Researcher: The target is a NifU family protein from Streptosporangiales bacterium.
Target sequence: MKPSQAELDDLLAPMREALRADGADVEVLDWDDQSLSVRLVLESVDCEECVLPRASLEQTMLTMLQPGYTGLQDVRLTDPRESGSRA
Starting binder sequence: SLAIYNMLKEVEAIKLPNNPDATLPFLKHVRKRSEIKAKRRGKLTGEVERILDQVKEKLDEAEEYQKAGPGGRKEMKEALREAIQLLMQIV

Here is the predicted structure of the unmutated complex.
Amino acid sequence: MKPSQAELDDLLAPMREALRADGADVEVLDWDDQSLSVRLVLESVDCEECVLPRASLEQTMLTMLQPGYTGLQDVRLTDPRESGSRA
Amino acid sequence: SLAIYNMLKEVEAIKLPNNPDATLPFLKHVRKRSEIKAKRRGKLTGEVERILDQVKEKLDEAEEYQKAGPGGRKEMKEALREAIQLLMQIV
């Protein structure tokens, strides 16, 4: 069963707090019982280098979310640093 | 930062036991972040610099144990845990 919106927000809170320490955040795009799609938000970042590269951030989110998001197999992060579009 | 400190505690509890190979580059990144923050604040001196050097030593040790494969797994995890504890003092 996929988590509810409220459950997902609770699960993401530690990740969001860590990202917000550098002025970043994530926005949930979509999710199901096995997948989570998020977008990296960089609007207030003063140190883009301080934010994990896309692949590391995806892997960290996957590992850190799995205890409460049982069945999660994939985290897809849309990262504007890689698309050439900067916030 | 309390948020980064709490993230490191979760990494130690969850990420490190389950994926030490991915924990290594994560901690290298946190070390780099800490160095950048310290430089920008004019605080990359004294104890902070010593701790960052010790973190680098532990990450280098972990990387050597990683190369040893299964036989070095426990030592790799121990070195990474030590790096986490050092980083928690300065984030």
Both the structures and the binding outcomes discussed here are computed; none of them has been measured. Step 1 makes three substitutions in the binder, M to F at position 7, E to K at position 10 and H to N at position 29. What is the verdict?

Modeller: Beneficial, by prediction, so this becomes the baseline. On the binder's first helix, M7 touches the target's M15 and A18, while F7 also reaches P14, T60 and M64. K10 keeps E10's contacts with P14 and M64. On helix 2, N29 gives up H29's hydrogen bonds to the backbone of the target's C50 and L52, keeping only contact with L52 and P53. The larger aromatic side chain at 7 probably helps, but the three changes arrive together and can't be credited separately.

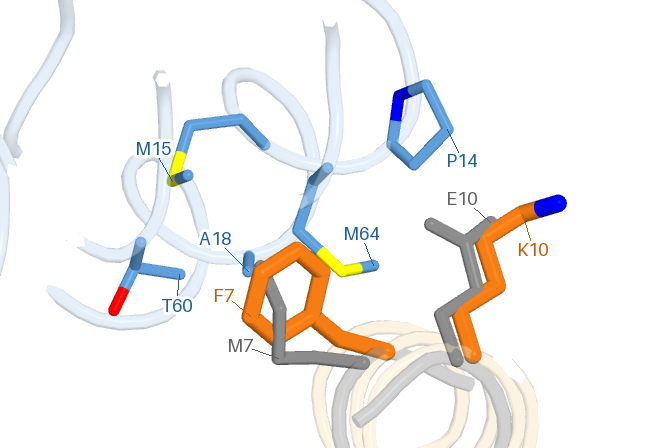
M7F and E10K in the binder, with the old side chains gray, the new ones orange and the target's P14, M15, A18, T60 and M64 blue. Dashes in these pictures mark polar contacts in a single prediction; the text follows the consensus of the predictions, so the two can differ.

Researcher: Step 2 is K to E at position 10. If that were the only difference from the baseline, would predicted binding remain the same?

Modeller: No, it is predicted to decrease, and by a lot. The baseline stays. K10 lies against the target's P14 and M64, and with E10 the model no longer settles on a reliable placement. Neither neighbor is charged, so the contacts don't explain the drop. The target is rich in acidic residues, though, so a negative charge may be unwelcome here. The starting design does carry E10, but alongside M7, H29 and its other original residues, so this result belongs to the present context.

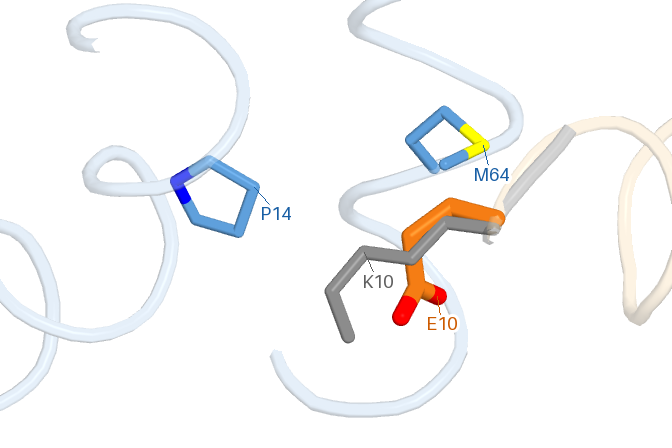
K10E laid onto the earlier design's pose, near the target's P14 and M64.

Researcher: Step 3 pairs F to K at position 7 with K to L at position 10. Does this variant weaken or strengthen the predicted association with the target?

Modeller: It weakens it greatly, according to the prediction, and isn't carried forward. F7 covers the target's P14, M15, A18, T60 and M64, and K10 touches P14 and M64. The variant yields no dependable complex from which to read new contacts. A likely reason is that K7 puts a charge where an aromatic ring meets mostly nonpolar side chains, but L10 may share the blame.

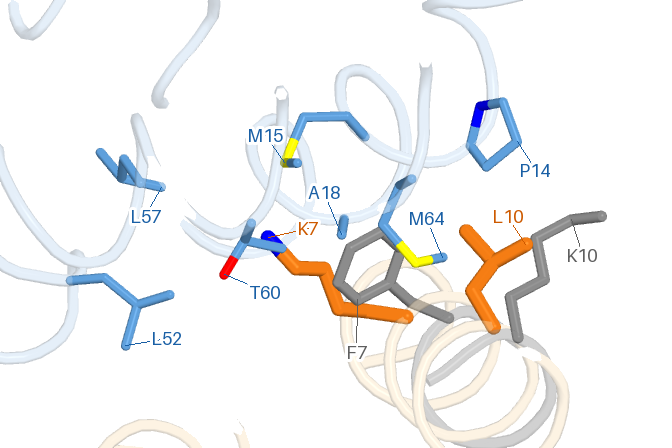
F7K and K10L laid onto the earlier design's pose, near the target's P14, M15, A18, L52, L57, T60 and M64.

Researcher: Step 4 is N to I at position 29, on helix 2. Does it represent an improvement in predicted binding?

Modeller: No, a large predicted regression, so N29 stays. Here the contacts offer no explanation: N29 and I29 both lie against the target's L52 and P53. Keeping the same neighbors, even nonpolar ones, doesn't guarantee that a greasier side chain will be favored.

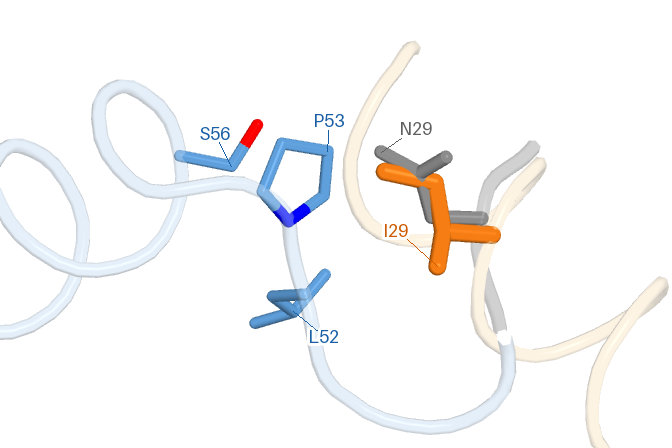
N29I in the binder, near the target's L52, P53 and S56.

Researcher: Step 5 combines A to M at position 22 with R to Q at position 40, both on helix 2. Verdict?

Modeller: Detrimental, with a large predicted loss, and the baseline is unchanged. A22 sits against the target's Q59. R40 touches C47 and hydrogen-bonds to the backbone of D46. With both substitutions the complex can't be placed with confidence. M22 may be too bulky for the space a small alanine occupies, and Q40 gives up a positive charge near an acidic residue. The pair doesn't show which matters more.

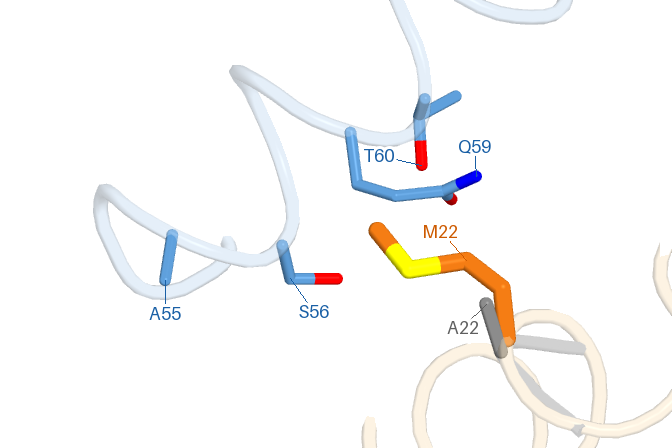
A22M laid onto the earlier design's pose, near the target's A55, S56, Q59 and T60.

Researcher: Step 6 has three substitutions on helix 1: A to G at position 3, V to T at position 11 and I to L at position 14. If these were the only differences from the baseline, would predicted binding hold?

Modeller: No, it would decrease sharply, as modelled, so none is kept. A3 touches the target's E17, V11 only grazes M64, and I14 lies against T63 and M64. The variant gives no trustworthy arrangement to compare. T11 brings a polar group toward a nonpolar methionine, which may hurt, but the three effects can't be separated.

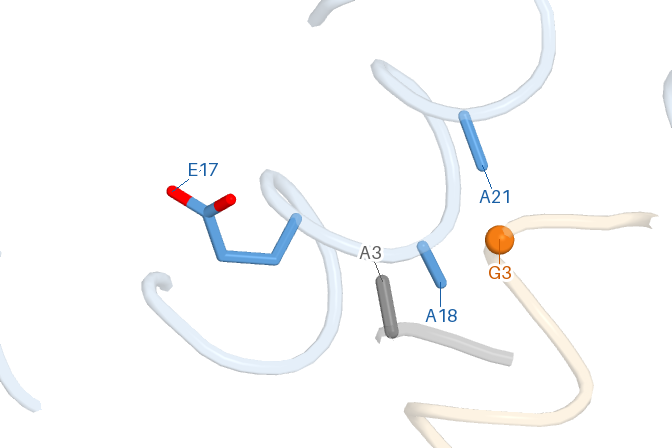
A3G laid onto the earlier design's pose, near the target's E17, A18 and A21.

Researcher: Step 7 is K to A at position 15, toward the end of helix 1. Does it weaken or strengthen the predicted association?

Modeller: It strengthens it, the prediction says, and A15 joins the baseline. That happens despite a visible local cost. K15 hydrogen-bonds to the target's Q59 and T60 and touches T63, whereas A15 merely grazes T63 and M64. Elsewhere, V11 now rests on M64, I14 reaches P67 and N19 hydrogen-bonds to T63, though K10 loses M64. Perhaps the smaller side chain lets its neighbors fit more closely, which would outweigh the lost hydrogen bonds.

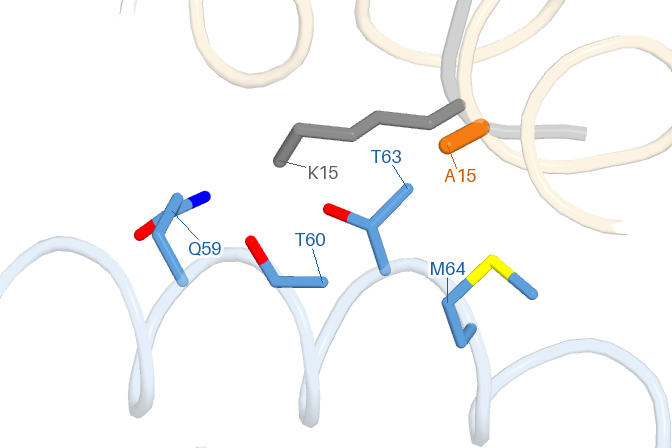
K15A in the binder, near the target's Q59, T60, T63 and M64.

Researcher: Step 8 is F to H at position 7, N to S at position 19 and R to F at position 40. Is this variant an improvement in predicted binding?

Modeller: No, a regression, and a large one by prediction. The baseline holds. F7 still covers the target's P14, M15, A18, T60 and M64. N19, in the loop after helix 1, touches and hydrogen-bonds to T63, and R40 touches C47. None of these contacts can be followed into the variant, whose pose is unreliable. H7 is aromatic but more polar than phenylalanine, a plausible weakness on this surface, although the other two substitutions could contribute.

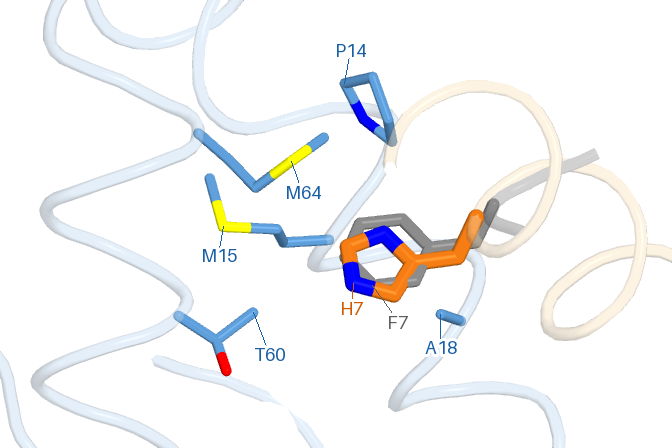
F7H laid onto the earlier design's pose, near the target's P14, M15, A18, T60 and M64.

Researcher: Step 9 is K to R at position 32, on helix 2. Verdict?

Modeller: Neutral, as predicted, so the baseline keeps K32. The lysine lies against the target's E49, while R32 hydrogen-bonds to that residue's backbone. Both side chains are long and positively charged beside an acidic residue, which probably explains why they are interchangeable here.

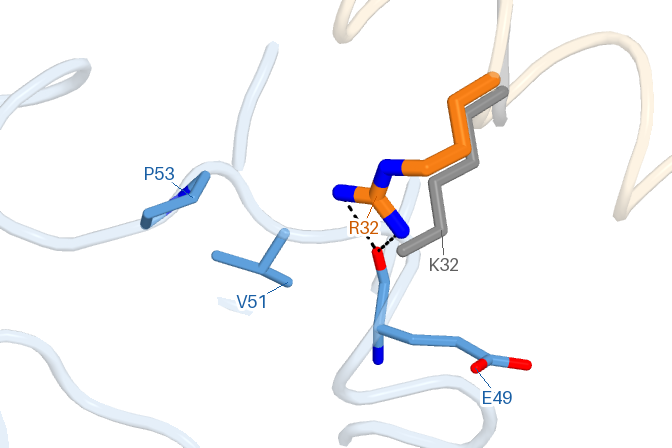
K32R in the binder, near the target's E49, V51 and P53.

Researcher: Step 10 is I to R at position 4, near the start of helix 1. If this were the only difference from the baseline, would predicted binding remain the same?

Modeller: No, it is expected to decrease, though less severely than in the large losses so far. I4 stays. R4 keeps the contacts with the target's A18 and A21 and adds a salt bridge with D22. R33 also gains a hydrogen bond to the backbone of E49, N29 touches P53 and K37 touches C50. Against that, V11 loses M64 and N19 loses its contact and hydrogen bond with T63. A charged side chain is probably a poor match for the two alanines, and the new salt bridge doesn't make up for it.

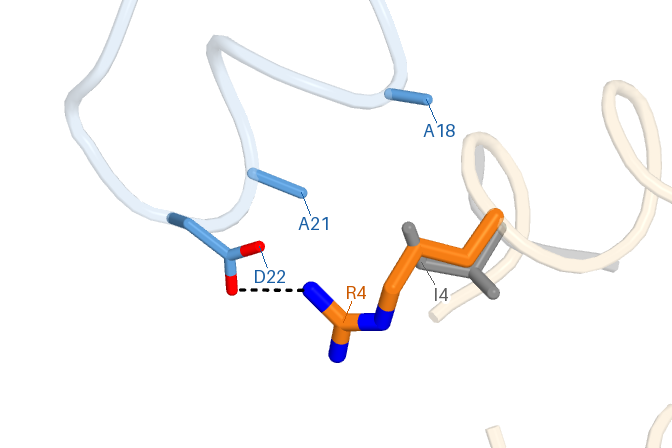
I4R in the binder, near the target's A18, A21 and D22.

Researcher: Step 11 joins V to I at position 11 with K to E at position 56, on helix 3. Does this weaken or strengthen the predicted association?

Modeller: It strengthens it, by prediction, and both substitutions enter the baseline. V11 and I11 both lie against the target's M64. Position 56 has no lasting contact with the target before or after, and A22 loses its contact with Q59. Isoleucine's slightly larger nonpolar side chain may suit the methionine better, but an indirect effect of E56 can't be excluded.

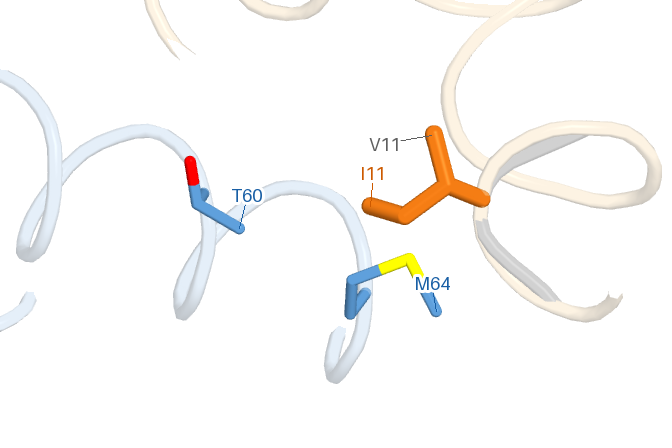
V11I in the binder, near the target's T60 and M64.

Researcher: Step 12 is I to A at position 4, F to K at position 26 and I to F at position 36. Does the variant represent an improvement in predicted binding?

Modeller: No, it is a large predicted regression, and the baseline is untouched. I4 rests on the target's A18 and A21, F26 on L52 and T60, and I36 on C47, E49 and C50. The changed binder has no well-defined seat on the target. K26 places a charge where an aromatic ring meets a leucine, a likely problem, but one of three changes.

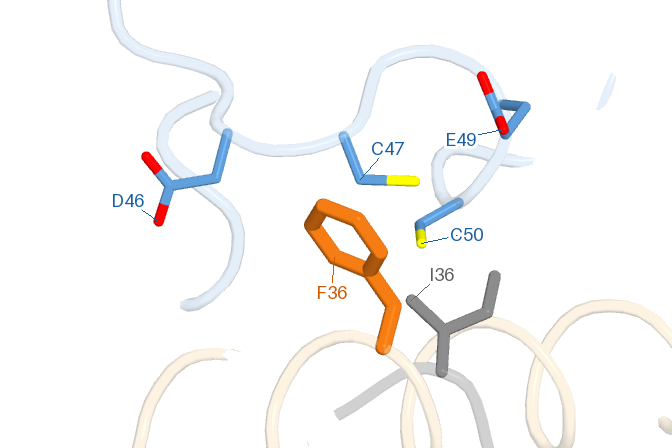
I36F in the binder, near the target's D46, C47, E49 and C50.

Researcher: Step 13 is F to W at position 7, F to E at position 26 and I to L at position 36. Verdict?

Modeller: Detrimental, again by a wide predicted margin, so all three original residues stay. F7 holds its broad patch of P14, M15, A18, T60 and M64 on the target, F26 touches L52 and T60, and I36 touches C47, E49 and C50. No convincing complex forms in the model. E26 is the most drastic swap, replacing a nonpolar ring with a negative charge. W7 and L36 are milder, but this step clears neither of them.

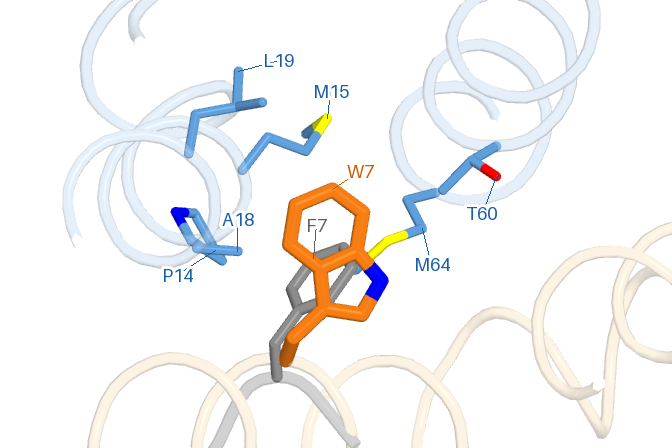
F7W in the binder, near the target's P14, M15, A18, L19, T60 and M64.

Researcher: Step 14 is F to R at position 7, K to L at position 10 and P to G at position 25. If these were the only differences from the baseline, would predicted binding remain the same?

Modeller: No, it would fall steeply, as modelled. The baseline remains. F7 has the same broad contacts, K10 now touches only the target's P14, and P25 just brushes L52 and S56. The variant's position on the target is too uncertain to interpret. R7, like K7 earlier, sets a positive charge on a mostly nonpolar patch, which probably counts against it, though it isn't tested alone.

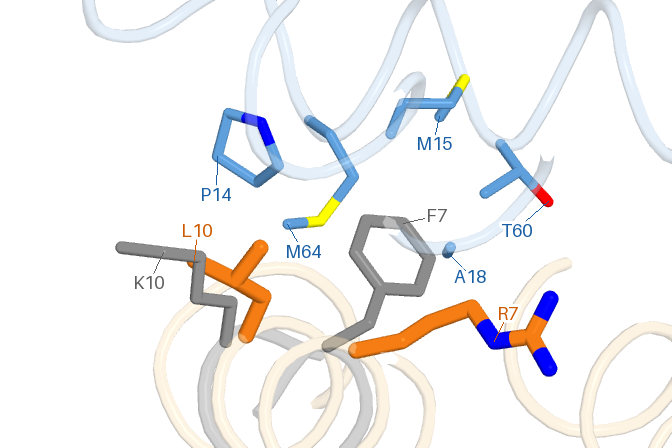
F7R and K10L laid onto the earlier design's pose, near the target's P14, M15, A18, T60 and M64.

Researcher: Step 15 is K to R at position 10, I to V at position 14 and R to E at position 33. Does the variant weaken or strengthen the predicted association?

Modeller: It weakens it greatly, the prediction says, and nothing is carried over. K10 touches the target's P14, I14 touches M64 and P67, and R33 touches C50 and forms a salt bridge with D22. No stable picture of the variant emerges. The first two swaps preserve charge or nonpolar character, whereas E33 faces D22 with a like charge. That makes E33 the likeliest culprit, but not a proven one.

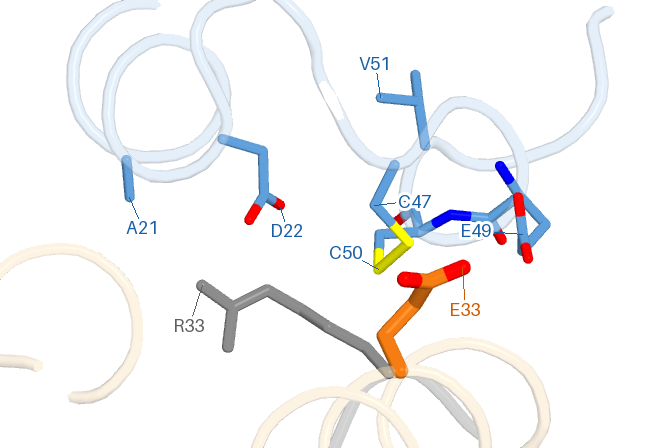
R33E laid onto the earlier design's pose, near the target's A21, D22, C47, E49, C50 and V51.

Researcher: Step 16 is F to N at position 26 alone. Is it an improvement in predicted binding?

Modeller: No, a large predicted regression, so F26 stays. This time the loss belongs to one position. F26 lies against the target's L52 and T60, and without it the model can't dock the binder reliably. Asparagine is smaller and polar, so it probably can't replace the ring's nonpolar contact with L52.

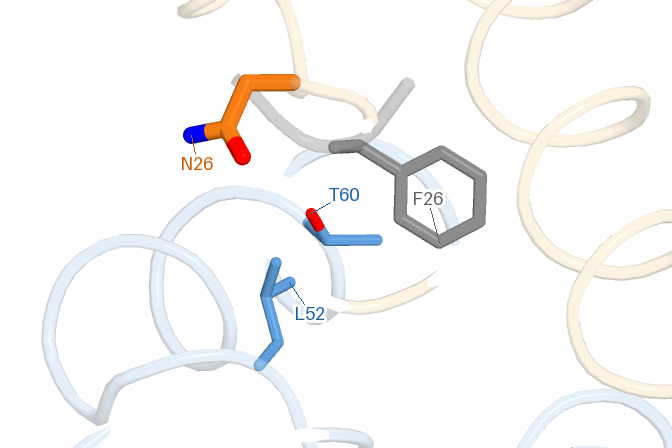
F26N laid onto the earlier design's pose, near the target's L52 and T60.

Researcher: Step 17 is R to Y at position 33, I to E at position 36 and R to K at position 40. Verdict?

Modeller: Detrimental, with a large predicted loss, and the baseline stands. R33 pairs with the target's D22 and touches C50, I36 touches C47, E49 and C50, and R40 touches C47. The variant's complex is left unresolved. Y33 can't form the salt bridge, and E36 brings a negative charge beside E49. Either could plausibly do harm, and K40 can't be judged separately.

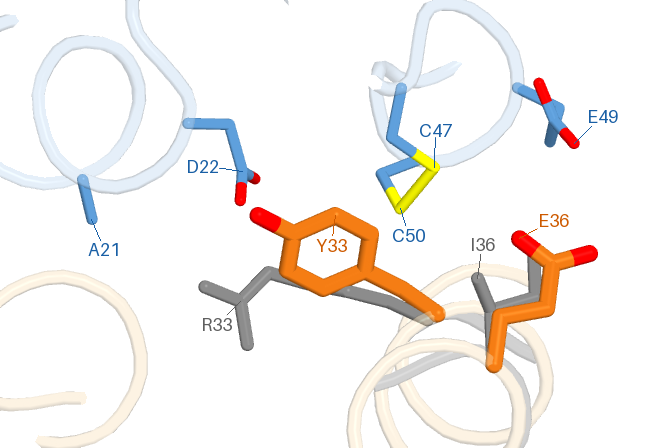
R33Y and I36E laid onto the earlier design's pose, near the target's A21, D22, C47, E49 and C50.

Researcher: Step 18 is K to E at position 32, I to L at position 36 and R to Q at position 40. If these were the only differences from the baseline, would predicted binding remain the same?

Modeller: No, it is predicted to decrease by a lot, and the baseline is kept. E32 loses K32's contact with the target's E49 and its hydrogen bond to that residue's backbone. L36 keeps E49 and C50 but loses C47, while Q40 still touches C47. N29 gains P53 and a hydrogen bond to S56, and A22 regains Q59. However, I4 loses A18, F7 loses M64 and N19 loses its hydrogen bond to T63. Like charges at E32 and E49 are a reasonable suspect, though the step doesn't isolate them.

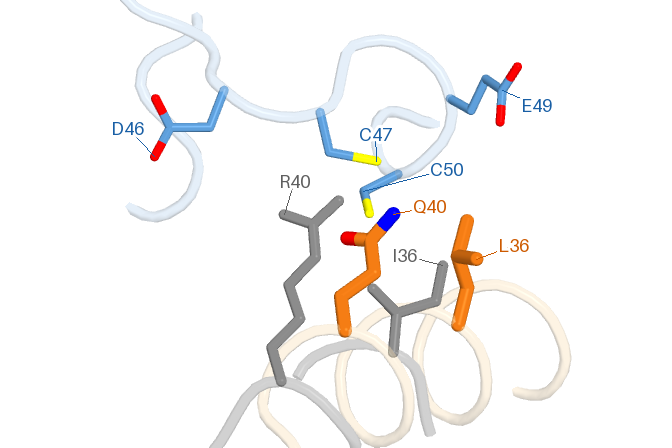
I36L and R40Q in the binder, near the target's D46, C47, E49 and C50.

Researcher: Which design is the overall best?

Modeller: The one from step 11, predicted to bind far better than the starting design. It carries F7, K10, I11, A15, N29 and E56.
Final binder sequence: SLAIYNFLKKIEAIALPNNPDATLPFLKNVRKRSEIKAKRRGKLTGEVERILDQVEEKLDEAEEYQKAGPGGRKEMKEALREAIQLLMQIV

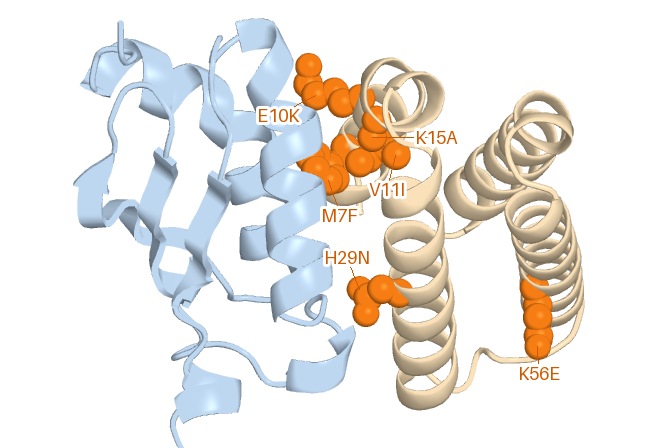
The whole final complex, with the target pale blue, the binder pale orange and the side chains that differ from the start shown as orange spheres.

Researcher: What does this target want from a binder?

Modeller: The predictions favor two binder helices with different jobs. Helix 1 supplies mostly nonpolar contact. F7 covers the target's P14, M15, A18, T60 and M64, and every replacement tried there, K, H, W or R, accompanies a large loss, always with other changes. I4 suits A18 and A21 better than arginine does. I11 and I14 lie along M64, with I14 also reaching P67. At position 15, small alanine is preferred to lysine, even at the cost of hydrogen bonds.

Helix 2 mixes nonpolar and positive side chains. F26 is the clearest requirement, since asparagine alone brings a large predicted loss. I36 sits by C47, E49 and C50, and no substitute tried there succeeds, though none is tested alone. R33 and K37 form salt bridges with D22, and K32 sits by E49, where arginine does equally well. R40 touches C47, and its replacements appear only in losing combinations.

What to avoid, then, is polar or charged side chains in place of F26, a charge at position 4, and probably negative charge at 32 and 33. Two preferences are firm in the predictions but poorly explained by contacts: lysine over glutamate at 10, and asparagine over isoleucine at 29. Both are judged in this baseline and may not carry over to another binder.